Scientist: The target is a YCII-related domain-containing protein from Chitinophaga, possibly just one domain of it.

Target sequence: MQEFILLIWQDDTLLSDDQQQARSKQLSRWIRDLSQQQLFVTAHTFWDYGYTVTGEANRPLRNINPIRGNMQISGYMIVLAKSIQEATSLAKAYPGINFGAEVEVRELRRS

Starting design, a minibinder of 64 residues: SVRTATRTLDNGFTLFINFYDDPDGSTVYVAAFDKDDNLYLFEFDADDLADEDDVVRRVARLLQ

Structure prediction before any mutation:
């Protein structure tokens, strides 16, 4: 089993409170299903702002992501899978996709 | 490596416990679900824990 980070990008400005509640409930069920299969490790959500720091400027850039438009990184999950293909299949079932989320899947390197 | 355990609290929570062993340090992750599938996440430094039962006691206290 290898470790994969699922980076969650989403734009919550278009969701009603009821839609956010429905997403939260579906997410809890999906995480429970993964936990029963011993595939879920942890997750965290982020505050709705952040900064980009580069090597060419001293001033951090707040919430700038020209490739993703209004999408902000909103959190991450760590899951276990036998391959990146299997981790991507788990991510396809992530409920947030039905609410406009994008999931970036990366394998964690062991040091 | 990861070792897993499943535990149940008297108040109906189900705990999925992951003992995550890393060369730089070991962490214990807990996914706790109540009867309505509300999720609560906990993390502990393994160095702060006496044993698996200590994880369960700490989670039970935090869920009060």
């Amino acid at each position: 089993m290898q470790e994969f980070i699922l980076l969650i990008w989403q734009d919550d400005t278009l969701l009603s409170d009821d839609q956010q509640q429905a997403r939260s409930k579906q997410l809890s069920r999906w995480i429970r299903d993964l936990s029963q299969q011993q595939l879920f490790v942890t997750a965290h959500t982020f505050w709705d702002y952040g900064y980009t720091v580069t090597g060419e400027a001293n001033r951090p850039l707040r919430n700038i992501n020209p490739i993703r438009g209004n999408m902000q990184i909103s959190g991450y999950m760590i899951v276990l899978a036998k391959s990146i293909q299997e981790a991507t299949s788990l991510a396809k079932a992530y409920p947030g996709i039905n609410f406009g989320a994008e999931v970036e899947v990366r394998e964690l390197r062991r040091s | 490596s990861v070792r897993t355990a499943t535990r149940t609290l008297d108040n109906g929570f189900t705990l999925f416990i992951n003992f995550y062993d890393d060369p730089d340090g070991s962490t214990v992750y807990v996914a706790a679900f109540d009867k309505d599938d509300n999720l609560y996440l906990f993390e502990f430094d393994a160095d702060d824990l006496a044993d698996e039962d200590d994880v369960v006691r700490r989670v039970a206290r935090l869920l009060q």

Where does it sit?

Colleague: Its four strands lie across a target helix bearing R29, I31 and R32, the loop holding Q38 and F40, and strand residues including E3 and V41 to H44. Every structure and binding effect here is computed, not measured.

Scientist: The first trial makes N18S and L41F in the binder. N18 hydrogen-bonds to the backbone of target F40, and L41 packs against target F40 and A43. How does predicted affinity change?

Colleague: It falls, so the start remains the working design. Serine keeps the hydrogen bond, phenylalanine keeps both neighbours, and binder L39 picks up target S28. The contacts don't explain the loss.

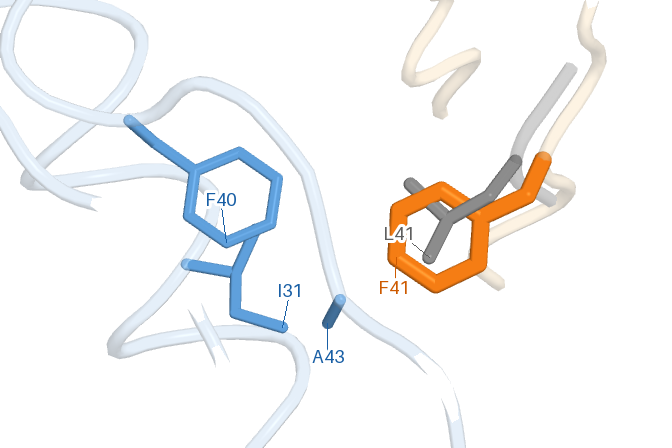
L41F beside target I31, F40 and A43, with the old side chain gray, the new one orange and target residues blue. Dashes in these pictures mark polar contacts in a single prediction; the text follows the consensus of the predictions, so the two can differ.

Scientist: Next come F16L, D21Y and D37Y. F16 rests on target S35 and Q36, D21 has no steady partner, and D37 forms salt bridges with target R29 and R32. Is predicted binding raised, lowered or preserved?

Colleague: Lowered sharply, with no reliable placement on the target. Removing the acid facing those arginines is a plausible cause, as is losing the ring at 16.

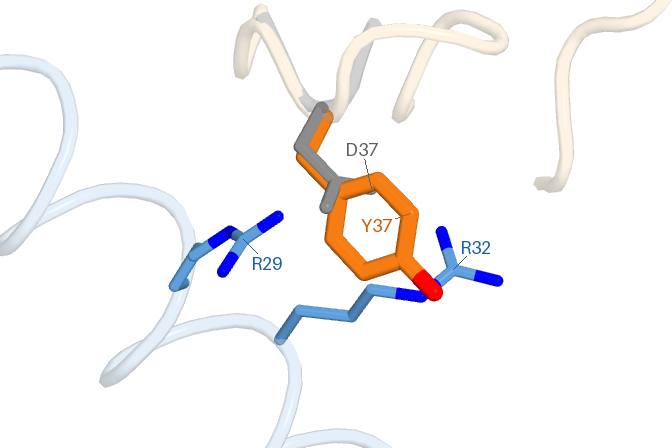
D37Y near target R29 and R32, laid onto the earlier design's pose.

Scientist: Now Y20R and Y29F. Y20 hydrogen-bonds to target E3 and packs against E3 and V41, while Y29 lies on target V41 and T42. Would this be a step backward?

Colleague: No, a predicted step forward, and it becomes the working design. R20 forms a salt bridge with E3, though it sits near the like charge of target R110. F29 keeps the same packing, suggesting the hydroxyl was dispensable. Either change could be responsible.

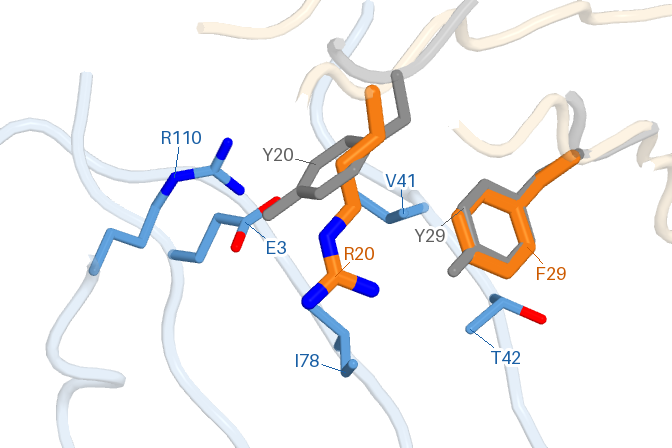
Y20R and Y29F with target E3, V41, T42 and R110.

Scientist: T14 only grazes target R32, and D21 still lacks a steady partner. Do T14E and D21T help or hurt?

Colleague: Neither, in the prediction, so they aren't kept. E14 forms a salt bridge with R32, and the T21 backbone hydrogen-bonds to target R110. Added polar contacts may only repay the cost of shedding water.

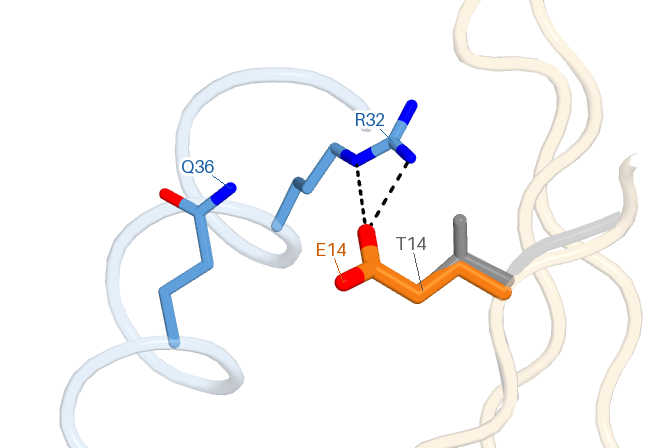
T14E with target R32 and Q36.

Scientist: Take V2L, T14V and F16L. V2 touches target L80, T14 brushes target R32, and F16 covers target S35 and Q36. What happens to predicted affinity?

Colleague: It falls steeply, and the binder's position becomes uncertain. Both trials containing F16L have ended this way, hinting that leucine can't replace the broad ring against the helix, though it never changes alone.

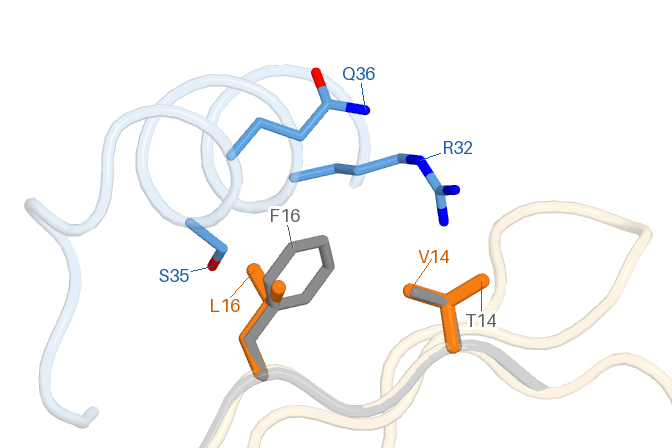
F16L and T14V near target R32, S35 and Q36, laid onto the earlier design's pose.

Scientist: Then V2H, R20Q and A31Y. V2 meets target L80, R20 pairs with target E3, and A31 sits against target F40. Do they raise, lower or preserve binding?

Colleague: They lower predicted binding greatly, leaving no dependable pose. Tyrosine may be too large for alanine's space, and the other mutations remove a charge pair and make a hydrophobic contact polar.

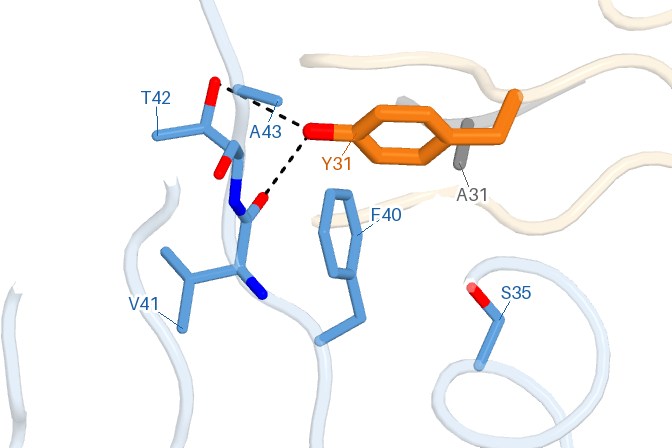
A31Y among target S35, F40, V41, T42 and A43.

Scientist: F29 packs against target V41 and T42, and F33 against target I31 and R32. Would F29W with F33Q set the binder back?

Colleague: Yes, predicted binding worsens badly, and no convincing complex emerges. Glutamine probably covers I31 poorly, while tryptophan may overfill the space at 29.

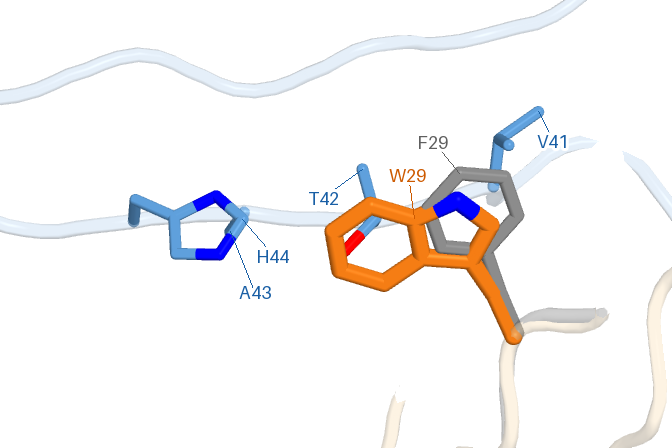
F29W near target V41, T42 and H44, laid onto the earlier design's pose.

Scientist: What about A31R, F33W and L41I? A31 and L41 both touch target F40, L41 also reaches target A43, and F33 lies on target I31 and R32. Help or hurt?

Colleague: They hurt a great deal in the model, which can't place the binder with confidence. All three reshape the hydrophobic centre, and a long, charged arginine beside F40 seems especially hard to accommodate.

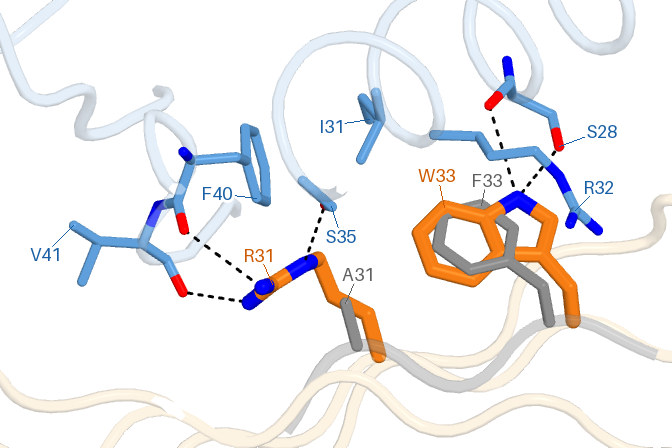
F33W and A31R with target I31, R32, S35 and F40.

Scientist: Next are V2I, T4R and L41R. V2 contacts target L80, T4 packs against and hydrogen-bonds to target Q38, and L41 lies against target F40 and A43. How does predicted affinity respond?

Colleague: It drops sharply. I2 adds target E3 and V41, and R4 keeps the Q38 contacts. Binder R41 hydrogen-bonds to the A43 backbone but gives up leucine's packing, which may be the costly part.

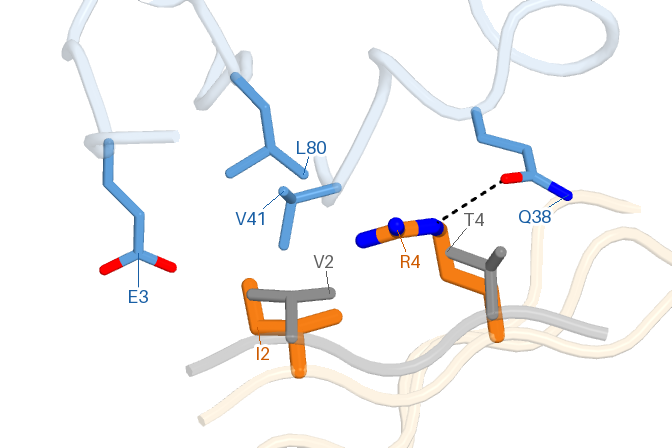
V2I and T4R with target E3, Q38, V41 and L80.

Scientist: D22 forms a salt bridge with target R110, and A31 adjoins target F40. With D22E and A31F, is modelled binding raised, lowered or preserved?

Colleague: Lowered by a wide margin. E22 ends up near target E3, acid against acid. F31 spreads over target F40, V41 and T42, but binder L41 loses its packing and T4 its hydrogen bond. The ring probably pushes its neighbours out of place.

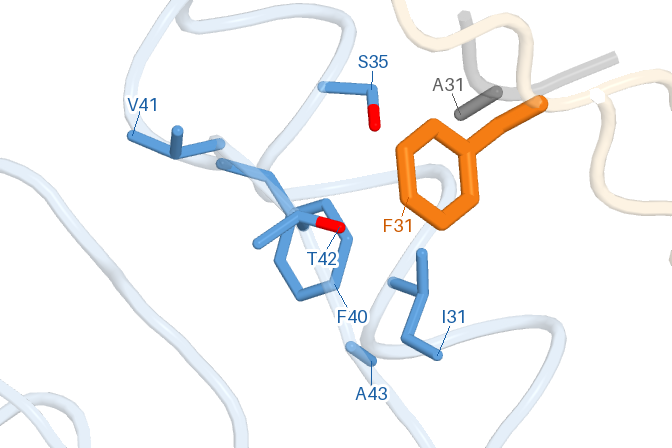
A31F among target F40, V41, T42 and A43.

Scientist: Now T4S, F19Y and D24E. T4 has its packing and hydrogen bond with target Q38, while F19 and D24 make no steady target contact. Is this a step backward?

Colleague: No, the prediction improves, and all three enter the working design. S4 only packs against Q38, Y19 and E24 still lack steady contacts, and binder N18 gains a hydrogen bond to the backbone of target V41. A subtle shift in seating could explain it.

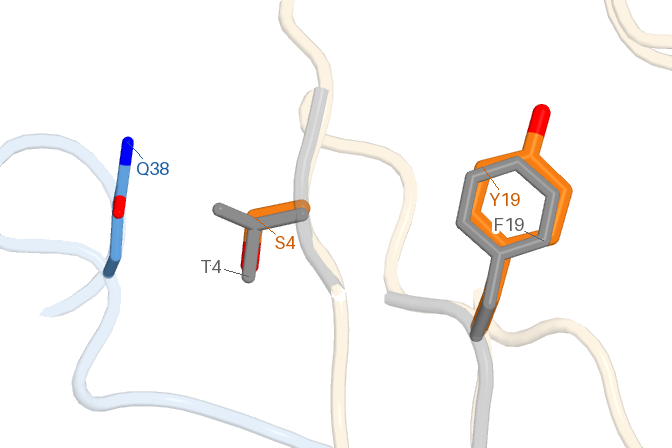
T4S and F19Y, with target Q38.

Scientist: Consider T14E, D22T and E24V. T14 skims target R32, D22 now just brushes target R110 and S111, and E24 has no steady partner. Do they help or hurt?

Colleague: They help predicted binding and are carried forward. E14 packs against R32 and forms a salt bridge with it, T22 and V24 make no steady contact, and binder V2 and N18 gain packing on target V41. T14E was in a neutral trial earlier, so the other mutations or the changed background probably matter too.

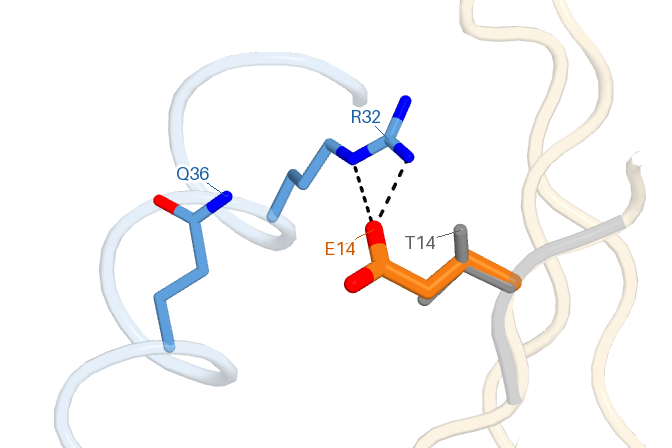
T14E beside target R32 and Q36.

Scientist: N18 now hydrogen-bonds to the backbone of target F40 and V41, and F29 packs against target V41 and T42. What do N18R and F29Y do to predicted affinity?

Colleague: It falls. Y29 packs as before, but R18 trades those hydrogen bonds for one to the backbone of target Q38, and packs against target V41 and L80. Asparagine's short amide seems better matched to that exposed backbone.

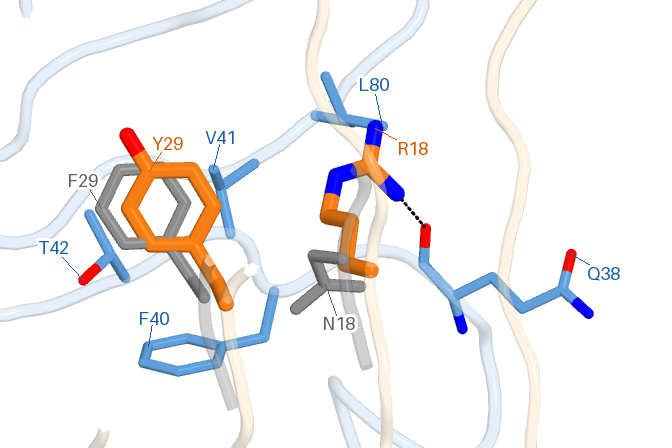
N18R and F29Y with target Q38, F40, V41, T42 and L80.

Scientist: Then F16Y, F33Y and D37T. F16 lies on target S35 and Q36, and F33 on target I31 and R32. D37 pairs with target R29 and R32, and its backbone hydrogen-bonds to target S28. Is binding raised, lowered or preserved?

Colleague: Heavily lowered, by prediction. Y16 keeps its packing, and Y33 adds hydrogen bonds to S35 and the helix backbone. T37 hydrogen-bonds to R32 but cannot form salt bridges. The new bonds probably don't compensate for the lost charge or for burying hydroxyls.

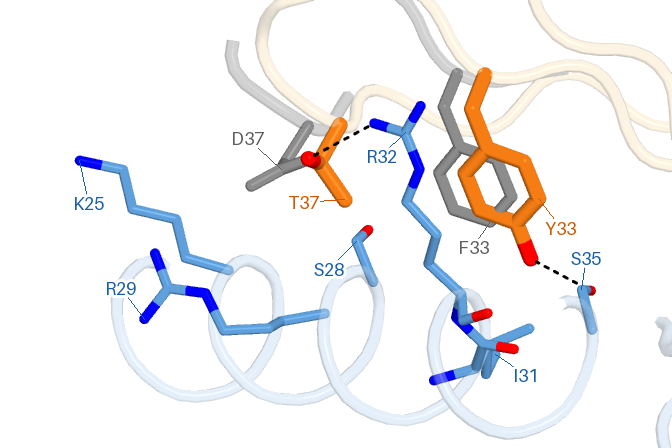
F33Y and D37T against target S28, R29, I31, R32 and S35.

Scientist: Take F16S, F29H and N38L. F16 covers target S35 and Q36, F29 covers target V41 and T42, and N38 hydrogen-bonds to target K25. Would the binder lose ground?

Colleague: Yes, a lot of ground in the prediction. S16 hardly reaches S35, and L38 has no steady contact. H29 keeps its packing and hydrogen-bonds to T42, but binder D36 and D37 lose their backbone hydrogen bonds to K25 and S28. A loosened hold on the helix is the likely reason.

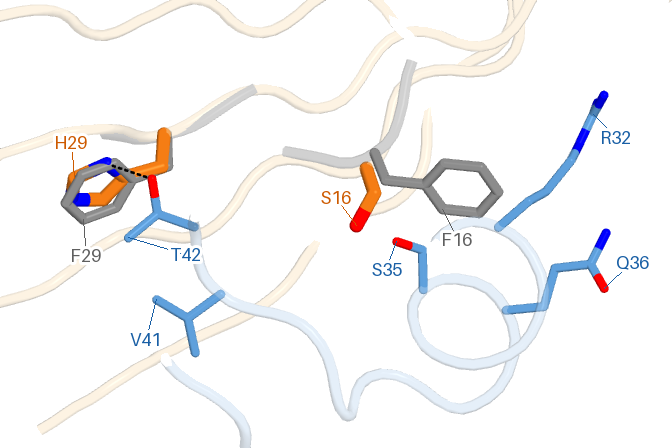
F29H and F16S with target S35, Q36, V41 and T42.

Scientist: R20 has its salt bridge with target E3, and E43 hydrogen-bonds to target H44. Do R20Q and E43Y help or hurt?

Colleague: They hurt predicted binding. Q20 leaves E3 for target V41 and T42, while Y43 packs against H44 and hydrogen-bonds to the backbone of target A43. Binder V2, S4 and A31 each lose packing, suggesting the sheet shifts.

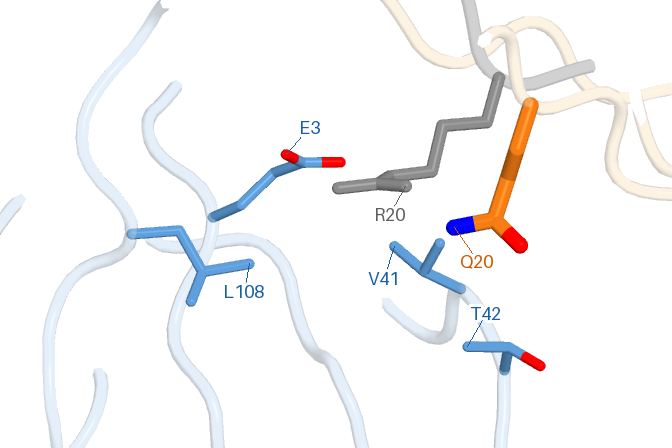
R20Q with target E3, V41, T42 and L108.

Scientist: Next, N18T and L41R. N18 bonds to the backbone of target F40 and V41, and L41 packs against target F40 and A43. Which way does predicted affinity move?

Colleague: Down. T18 keeps the F40 hydrogen bond but loses the one to V41. Binder R41 touches A43 and bonds to its backbone, yet loses F40, as it did before. Leucine probably suits that aromatic neighbour better.

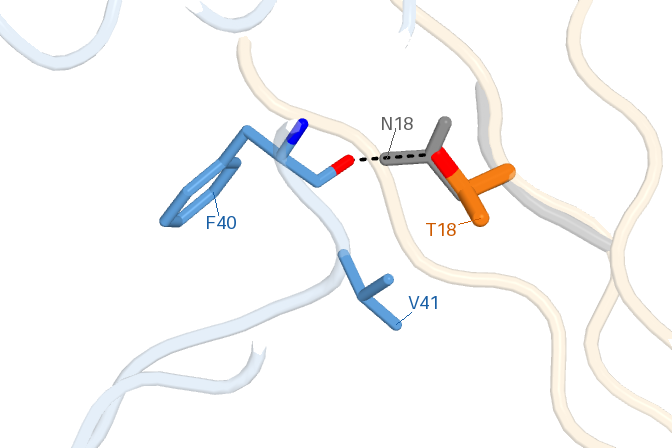
N18T beside target F40 and V41.

Scientist: R20 pairs with target E3, and F29 rests on target V41 and T42. Do R20H and F29L raise, lower or preserve binding?

Colleague: They lower it in the model. H20 reaches E3 with a hydrogen bond instead of a salt bridge, and L29 keeps the same neighbours. Binder E14 and N18 lose packing, so these smaller side chains may seat the sheet less snugly.

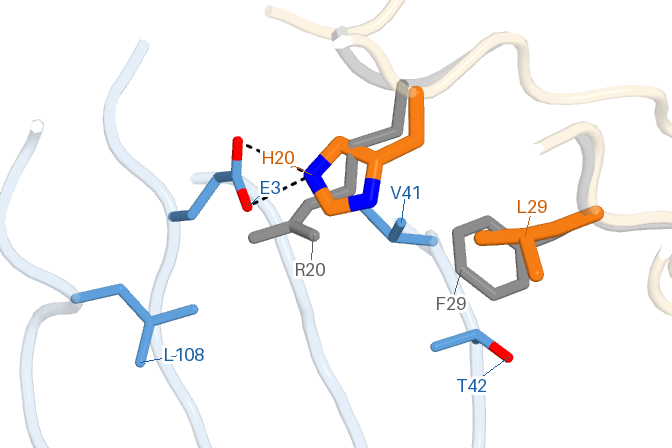
R20H and F29L with target E3, V41, T42 and L108.

Scientist: Now S1Y, V2L and R20Y. S1 grazes target E3 and R110, V2 packs against target V41 and L80, and R20 pairs with E3. Would that be a step backward?

Colleague: No, the prediction is more like standing still, and the working design stays. L2 loses steady contact, but Y1 packs against E3 and L80, perhaps filling in. Y20 hydrogen-bonds to E3 and packs against V41, and binder D21 pairs with R110. Arginine at 20 appears replaceable in this setting.

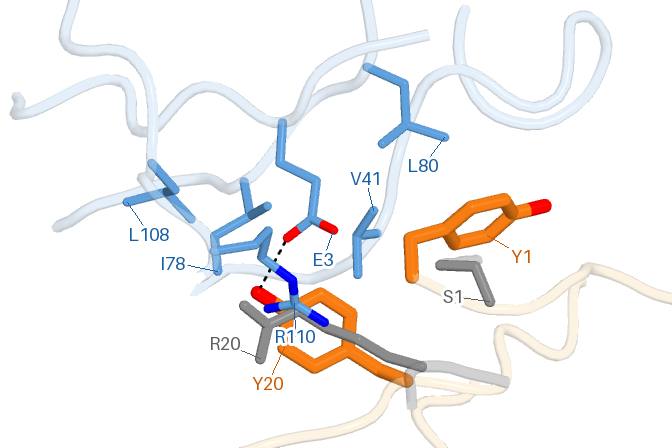
R20Y and S1Y with target E3, V41, L80 and R110.

Scientist: Which design comes out best overall?

Colleague: The one carrying T4S, T14E, F19Y, Y20R, D22T, D24V and Y29F. It is predicted to bind far better than the start, with a confidently modelled interface.

Final design: SVRSATRTLDNGFELFINYRDTPVGSTVFVAAFDKDDNLYLFEFDADDLADEDDVVRRVARLLQ

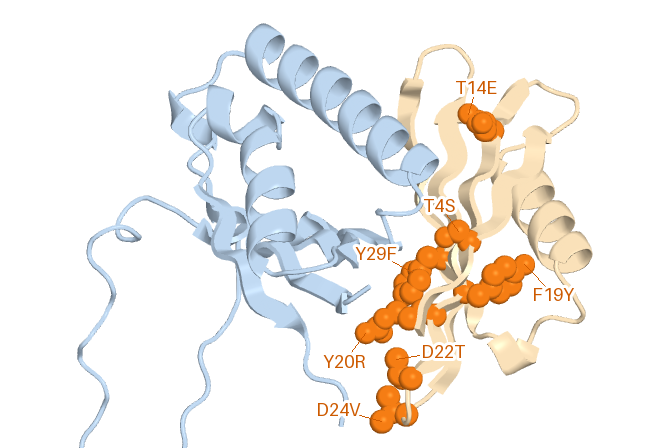
The whole final complex, with the target pale blue, the binder pale orange and side chains that differ from the start as orange spheres.

Scientist: So what does this target want from a binder?

Colleague: The predictions favor a closely fitted hydrophobic centre with polar partners around it, though mutations always come in groups, so each preference is an inference. In the centre, they favor small A31 and leucine at 41 against target F40, phenylalanine at 29 over target V41 and T42, and phenylalanines at 16 and 33 on the helix.

Around that, they favor acids at binder 37 and perhaps 14, facing target R29 and R32, and asparagine at 18 for the backbone of target F40 and V41. Position 20 does best reaching target E3, with arginine or, in one setting, tyrosine. Binder N38 and E43 add hydrogen bonds to target K25 and H44, and a hydrophobic residue near the binder's N-terminus covers target L80.

They disfavor bulk at binder 31, arginine at 41, replacing the phenylalanines and removing the acid at 37. Extra hydrogen bonds don't appear to make up for disturbed packing or lost charge pairs.